A binder at this site has to cover exposed hydrophobic side chains, satisfy the backbone of a β-strand, and accommodate a lysine and an aspartate that sit side by side on a helix. The target is a DNA-binding protein from Arcobacteraceae, possibly a single domain of it, and the binder is a nanobody.

Target sequence: MNLEEEKREIIEDINKMNTESRLWLNTKELSKYLKVSIPLLESWRAKAFGPAYSNLGKRKIIYLKKDIAEFIIYNKVKNL

Starting nanobody: EVQLVESGGGLVQAGGSLRLSCAASGFTLPIPLTTWYRQAPGKEREWVAAIDDDGDTSYADSVKGRFTISRDNSKNTVYLQMNSLKPEDTAVYYCNVLVKVTPHLAEDYWGQGTQVTVSS

Predicted complex (target, then binder):
């Protein structure tokens, strides 16, 4: 299975959270999807770890679903 | 050096159409997402439509079937075609781009906004 197919499958899985109308998640939604606490996600951002993110208007954090998928794929490899 | 120039706003009767443009210039880093937002008086700014760098699009429920976002890469311009306009669509419309500044972080840029007024 190639990388692009794996990314699309993960994005489809994320969409099952009733987020299909958006291309991104907020921190609360990502916390639910990854089963990672919000404080831990905040710590990841401070350490330049975790999915790539944007600080929208310097007030709101968003994560593109494509970047979340990329992070999951890389962590599968590195966890071995 | 970077610029976002919005245009196409104006006054239109209900049922009418407008096409907004967001022209980007001076950007040298990747732009993974471009989004139209709107803000009506007394309300919070809300997301309307988005297009990513693969051409995938998404829309808020309130505008689905009436608004279409598109991109012309030859002009570095993103459009919002707004059909079947309603008085409830009256707002200042803003273009927002995300720019990938590091592998882990994107920062956003906003246009100045363009007023759309829909009269009944």
């Amino acid at each position: 299975m190639n990388l692009e197919e794996e990314k699309r499958e993960i994005i489809e899985d994320i969409n099952k959270m009733n987020t299909e109308s958006r291309l991104w998640l907020n921190t609360k939604e990502l916390s639910k999807y990854l089963k990672v606490s919000i404080p831990l996600l905040e710590s990841w951002r401070a350490k330049a770890f975790g999915p790539a993110y944007s600080n929208l208007g310097k007030r709101k954090i968003i994560y593109l679903k494509k970047d979340i998928a990329e992070f999951i794929i890389y962590n599968k490899v590195k966890n071995l | 050096e970077v610029q976002l120039v919005e245009s196409g706003g104006g006054l239109v009767q209900a049922g009418g159409s407008l096409r907004l443009s967001c022209a980007a210039s001076g950007f040298t880093l990747p732009i993974p997402l471009t989004t139209w937002y709107r803000q009506a008086p007394g309300k919070e700014r809300e997301w309307v439509a988005a297009i990513d760098d693969d051409g995938d699009t998404s829309y808020a429920d309130s505008v689905k079937g009436r608004f279409t976002i598109s991109r012309d890469n030859s002009k570095n311009t993103v459009y919002l075609q707004m059909n079947s306009l309603k008085p409830e669509d009256t707002a200042v419309y803003y273009c927002n781009v995300l720019v990938k500044v590091t592998p882990h972080l994107a920062e956003d840029y906003w246009g100045q906004g363009t007023q759309v007024t829909v009269s009944s």

Residues are numbered sequentially along each chain, not by an antibody scheme. All structures and binding outcomes here are computed predictions, untested by experiment.

In the starting model, CDR3 runs along the target strand at Y53 and S54. Binder P32, L33, W47 and A50 cover a hydrophobic patch made of target L23, W24 and L64. Aspartates in CDR2 pair with target K66, and binder K100 pairs with target D67. This design is the first running best.

## Trial 1: S58W

The CDR2 replacement S58W is expected to hurt binding badly. The serine lies against target R22 and L23, whereas the tryptophan variant cannot be placed reliably on the target. The indole is probably too bulky for the space beside this loop.

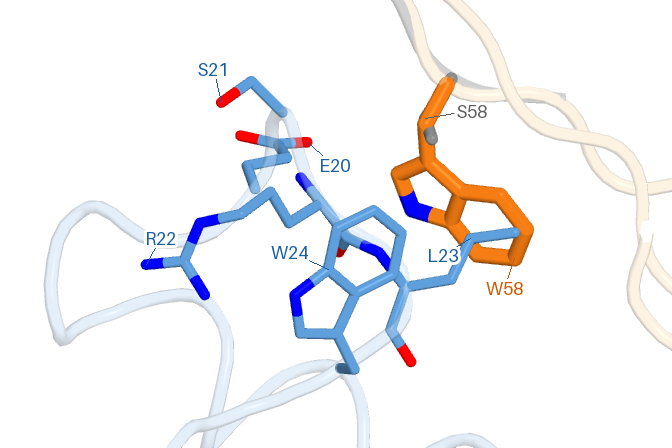
S58W laid onto the earlier pose near target R22 and L23, with the old side chain gray, the new one orange and target residues blue. These views use one predicted model apiece and draw its polar contacts as dashes; the description keeps to bonds found in a majority of the models.

## Trial 2: S58E/K100A

With S58E/K100A, predicted affinity decreases sharply. Glutamate adds length and charge where serine met target R22 and L23, and alanine in CDR3 cannot keep the lysine's salt bridge to target D67. No dependable bound structure emerges, and either replacement could be responsible.

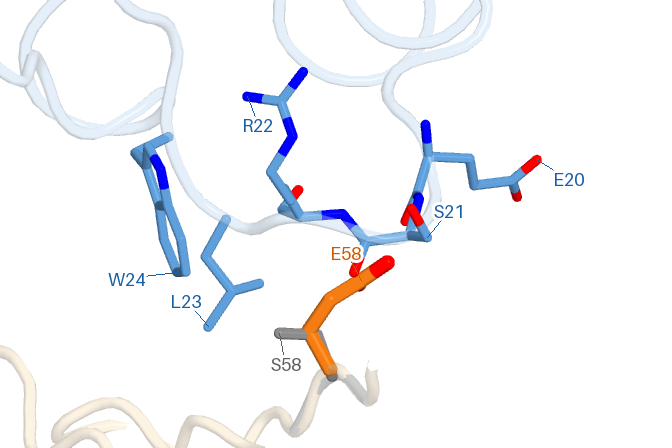
S58E superimposed on the earlier pose, beside target residues E20 to W24.

## Trial 3: L33F/S58L

L33F/S58L is predicted to bind far worse than the running best. Binder L33, in CDR1, nestles among target L23, W24 and L64, and binder S58 borders the same patch. Both new side chains are larger and hydrophobic, yet the binding mode becomes uncertain, perhaps through crowding at one or both positions.

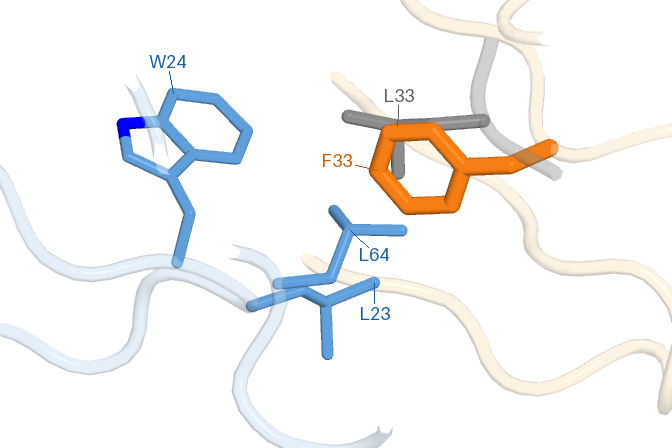
L33F with target L23, W24 and L64.

## Trial 4: D53Q

D53Q, in CDR2, leaves predicted affinity about the same and is not kept. The aspartate's salt bridge to target K66 disappears, and glutamine finds no lasting partner. Binder P32 also loses touch with target L64. However, binder D56 now pairs with target K66, which suggests that a neighbouring carboxylate can stand in for the missing one.

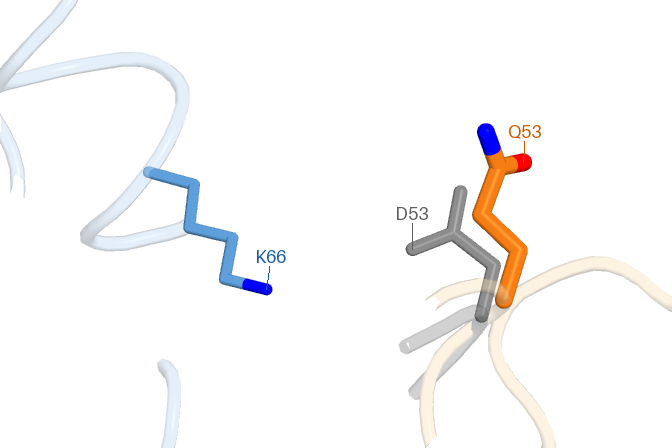
D53Q and target K66.

## Trial 5: L98A/L105F

The CDR3 pair L98A/L105F causes a large decrease in predicted affinity. Binder L98 rests on target S54, and binder L105 on target Y53. With the first shortened and the second made aromatic, the model gives no trustworthy arrangement, so the two effects cannot be separated.

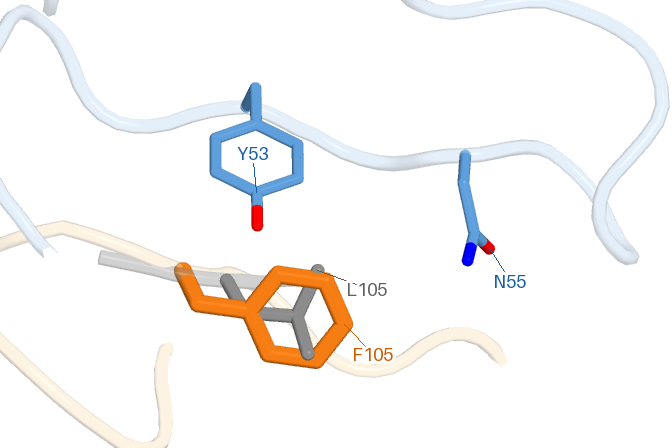
L105F with target Y53 and N55.

## Trial 6: L98Y

L98Y is expected to hurt considerably. Tyrosine keeps the leucine's contact with target S54, reaches target I62 and L64, and hydrogen-bonds to target D67. Binder K100 also gains a salt bridge to target E70. Meanwhile, binder S58 leaves target L23, and the backbone of binder A106 loses its hydrogen bond to target S54. Fitting the ring may displace the rest of the interface, so added contacts need not mean a better fit.

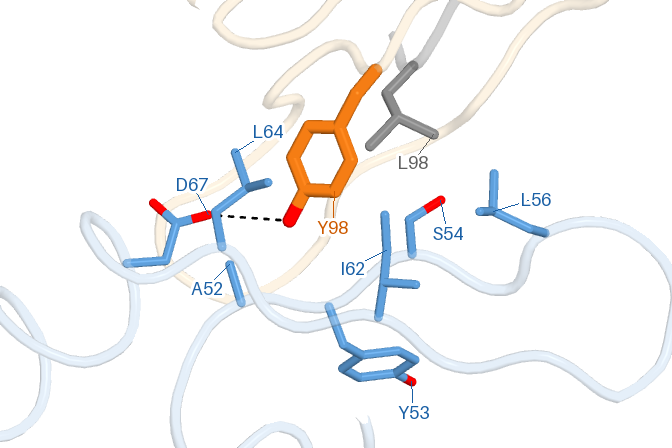
L98Y among target S54, I62, L64 and D67.

## Trial 7: L105S

Predicted affinity decreases with L105S. Serine still touches target Y53, as leucine does, but neighbouring binder A106 loses its backbone hydrogen bond to target S54. A small polar side chain probably covers the aromatic ring less well and holds this part of CDR3 less firmly.

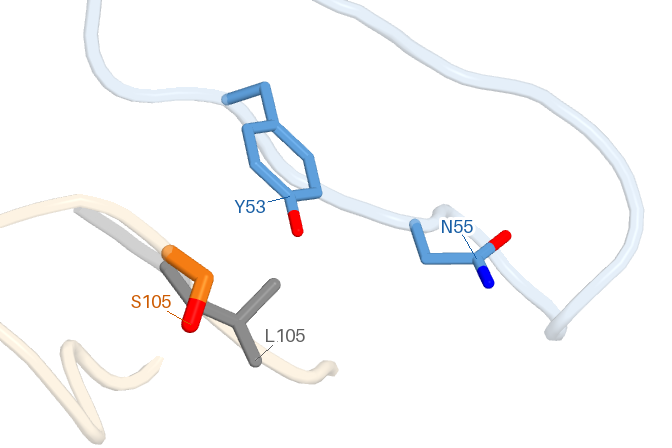
L105S beside target Y53 and N55.

## Trial 8: P32S/A106E

P32S/A106E, spanning CDR1 and CDR3, is predicted to bind much worse. In the running best, binder P32 leans on target L64, while binder A106 hydrogen-bonds through its backbone to target Y53 and S54. The variant has no well-defined position on the target. Losing the rigid proline could explain this, as could bringing a carboxylate near target L64 and D67.

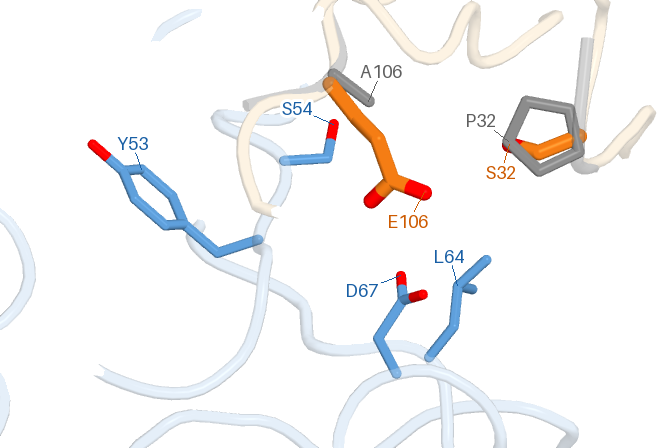
P32S/A106E laid onto the earlier pose, with target Y53, S54, L64 and D67.

## Trial 9: K100I

K100I greatly decreases predicted affinity. Isoleucine is branched and uncharged, so it cannot reproduce the lysine's salt bridge to target D67, and the complex is no longer modelled with confidence. Because this replacement comes alone, it points to a need for a long, positively charged side chain here.

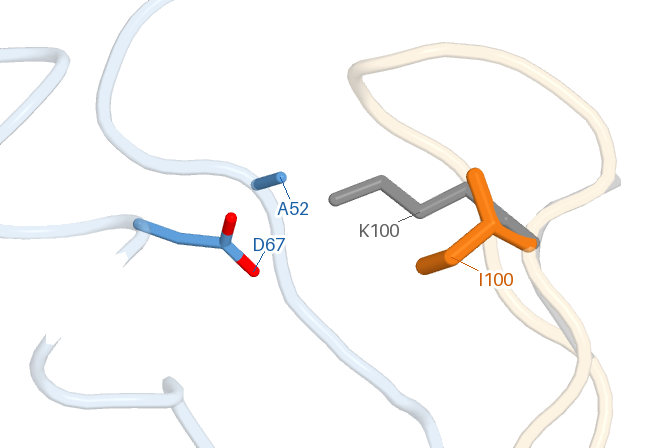
K100I overlaid on the earlier pose near target A52 and D67.

## Trial 10: Y59L/L98V

Together, Y59L/L98V are expected to hurt binding severely. Binder Y59, in CDR2, only grazes target S21, while binder L98 sits on target S54. The variant yields no reliable pose. Valine may be too short, or the tyrosine may support the nanobody's own structure, but the contacts do not settle this.

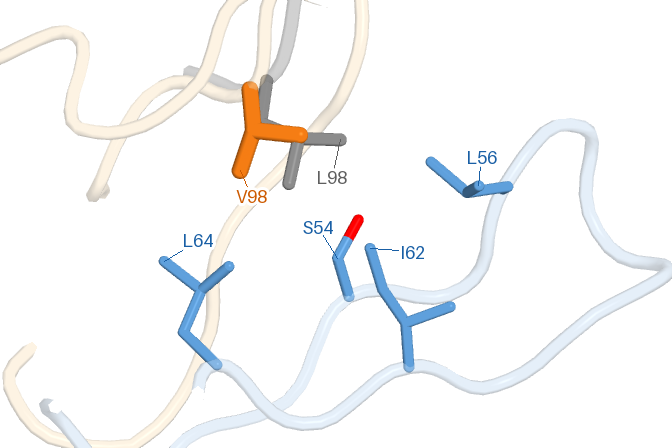
L98V with target S54, L56, I62 and L64.

## Trial 11: D52F/A106Y

The D52F/A106Y variant is predicted to bind worse. In CDR2, phenylalanine still meets target L23 but trades the salt bridge with target K66 for simple packing, and binder D56 takes up the charge pairing. In CDR3, tyrosine retains the backbone pairing with target Y53, extends to target A52 and L64, and hydrogen-bonds to target D67, though the bond to target S54 goes.

Binder L98 gains contact with target L64, but binder P32 loses it, and binder L33 comes away from target L23 and W24. Either new ring might be lifting CDR1 off the hydrophobic patch.

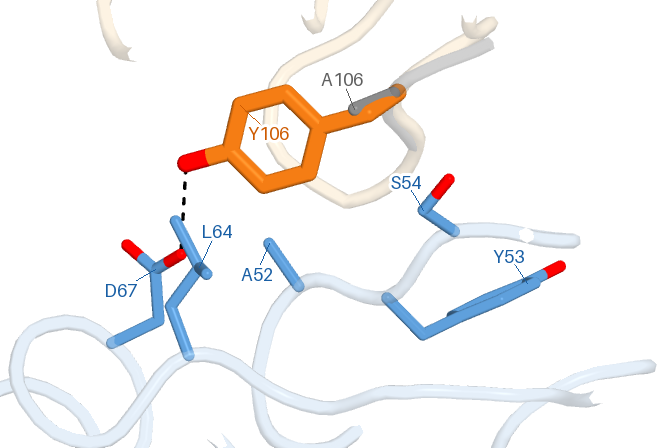
A106Y among target A52, Y53, S54, L64 and D67.

## Trial 12: D53S/K100R

D53S/K100R is expected to help, and it becomes the running best. Serine has no stable contact with the target, and binder D56 replaces the lost aspartate as a partner for target K66. Arginine preserves the salt bridge to target D67, where its broad guanidinium group may offer better geometry than lysine's amine. The neutral result of D53Q makes that reading plausible, but neither replacement is tested alone.

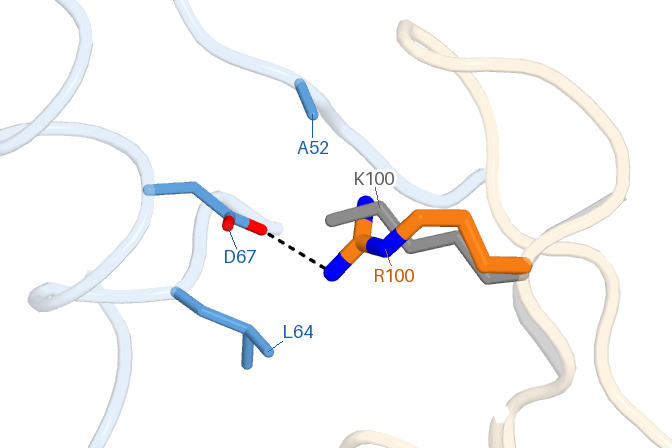
K100R with target A52, L64 and D67.

## Trial 13: S58T/L105P

Adding S58T/L105P makes predicted affinity decrease steeply. In the running best, binder S58 fits against target S21, R22 and L23, and binder L105 against target Y53. The variant cannot be positioned with any certainty. Threonine's extra methyl may crowd the target loop, or proline may distort the CDR3 backbone where it follows the target strand.

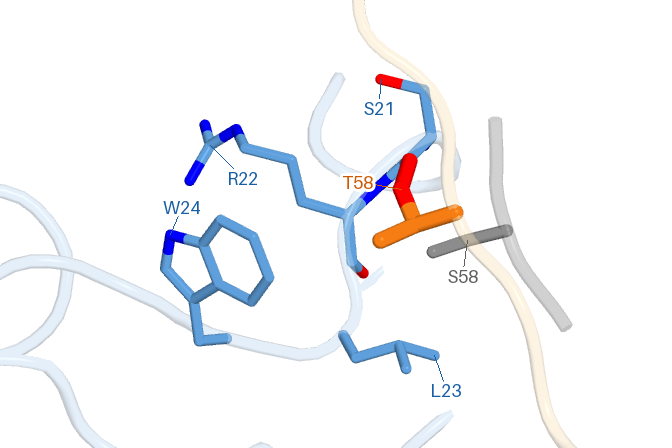
S58T beside target residues S21 to W24.

## Trial 14: A106L

With A106L, predicted affinity increases greatly, and the replacement joins D53S/K100R in the running best. Leucine keeps the alanine's backbone hydrogen bonds to target Y53 and S54 while adding packing against both residues and target L64. It appears to fill a hydrophobic space beside the strand without disturbing the backbone pairing.

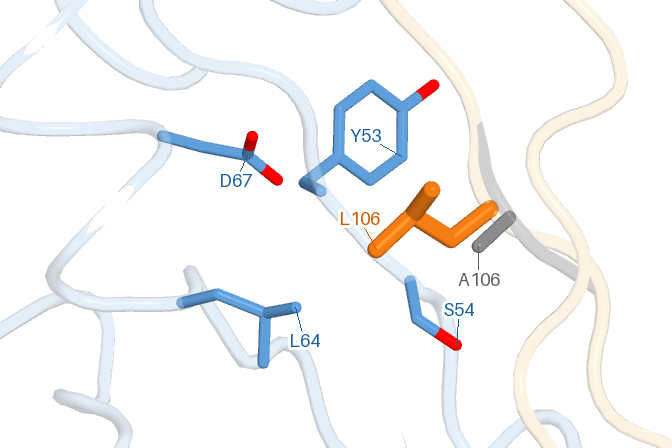
A106L with target Y53, S54, L64 and D67.

## Trial 15: H104S/L106I

H104S/L106I, both in CDR3, is predicted to bind far worse. Serine keeps the backbone pairing with target Y53 and still touches target A48. It lacks the histidine's hydrogen bonds to the backbone of target A48 and G50, as well as its contact with target F49. Isoleucine retains the leucine's strand bonds but meets target A52 instead of L64.

Either loss could matter. New contacts from binder A50 to target W24 and from binder D52 to target L23 do not compensate.

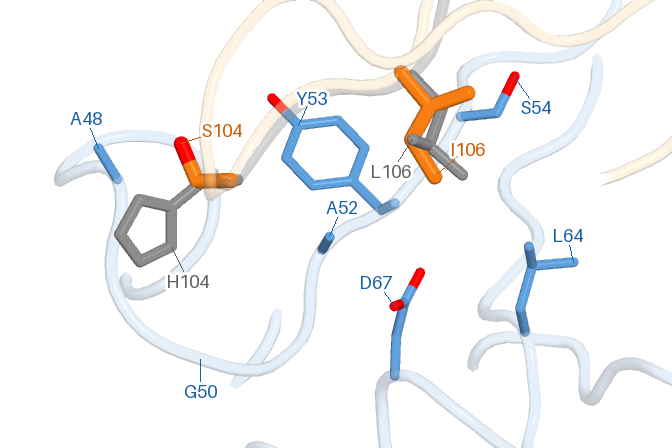
H104S/L106I with target A48, G50, A52, Y53, S54 and L64.

## Trial 16: L98K

L98K is expected to hurt. Lysine stays against target S54, adds a hydrogen bond to it and reaches target I62. Elsewhere, binder E44 pairs with target K60, and binder A50 and D52 meet target W24 and L23, respectively.

The losses fall along the target strand and just beyond it. The hydrogen bonds from binder L106 to target S54 and from binder D108 to target G57 break, and binder W110 leaves target L56. Accommodating a charge here may shift CDR3 out of alignment.

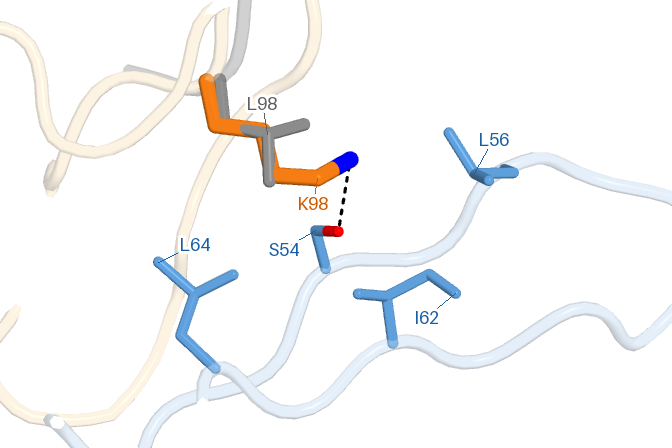
L98K among target S54, L56, I62 and L64.

## Trial 17: S58Q

Predicted affinity decreases markedly with S58Q. Serine touches only target L23 in the running best, whereas glutamine also touches target S21 and R22. Binder W110 loses its contact with target L56. These changes hardly explain so large an effect, although crowding would fit the other variants at this position.

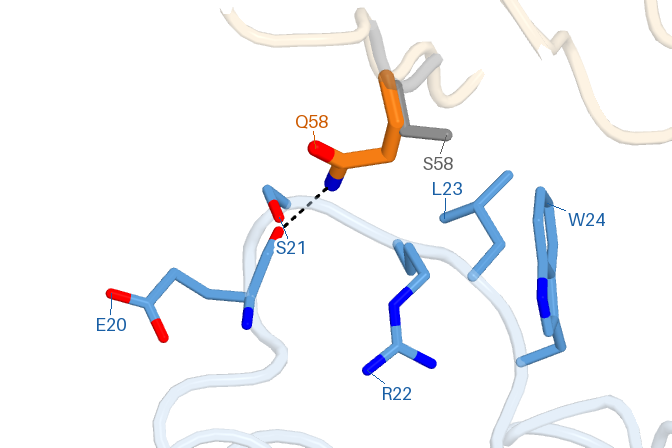
S58Q alongside target residues E20 to W24.

## The final design and what the target favors

The overall best design carries D53S/K100R/A106L. It is predicted to bind far better than the starting nanobody, and its interface is modelled with confidence.

Final sequence: EVQLVESGGGLVQAGGSLRLSCAASGFTLPIPLTTWYRQAPGKEREWVAAIDSDGDTSYADSVKGRFTISRDNSKNTVYLQMNSLKPEDTAVYYCNVLVRVTPHLLEDYWGQGTQVTVSS

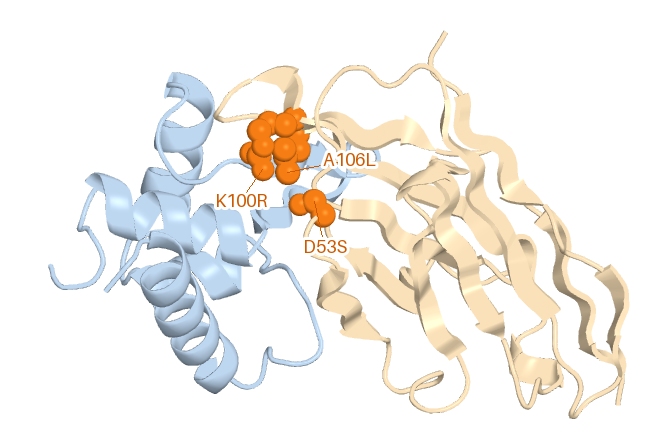
The whole final complex, with the target pale blue, the binder pale orange and the side chains of D53S/K100R/A106L as orange spheres.

The predictions favor a CDR3 that stays paired with the target strand at Y53 and S54. The clearest gain comes from leucine at binder position 106, which preserves that pairing and reaches target L64. Around it, they favor keeping binder H104 against target A48 to G50, binder L105 on target Y53, and a medium-sized aliphatic residue, leucine, at binder position 98. Binder Y37, D108 and W110 cover target L56, though these positions are never varied.

On the helix, the predictions favor complementary charges: a long basic side chain at binder position 100 for target D67, and aspartates at binder positions 52, 54 and 56 for target K66. The acid at binder position 53 appears dispensable. Binder P32, L33 and W47 supply nonpolar cover for the hydrophobic patch, with a small serine at position 58 on its edge.

The binder changes to avoid are a larger residue at 58, loss of the positive charge at 100, tyrosine or lysine at 98, and serine at 105. More generally, the predictions disfavor extra contacts that come at the cost of backbone hydrogen bonds along the target strand.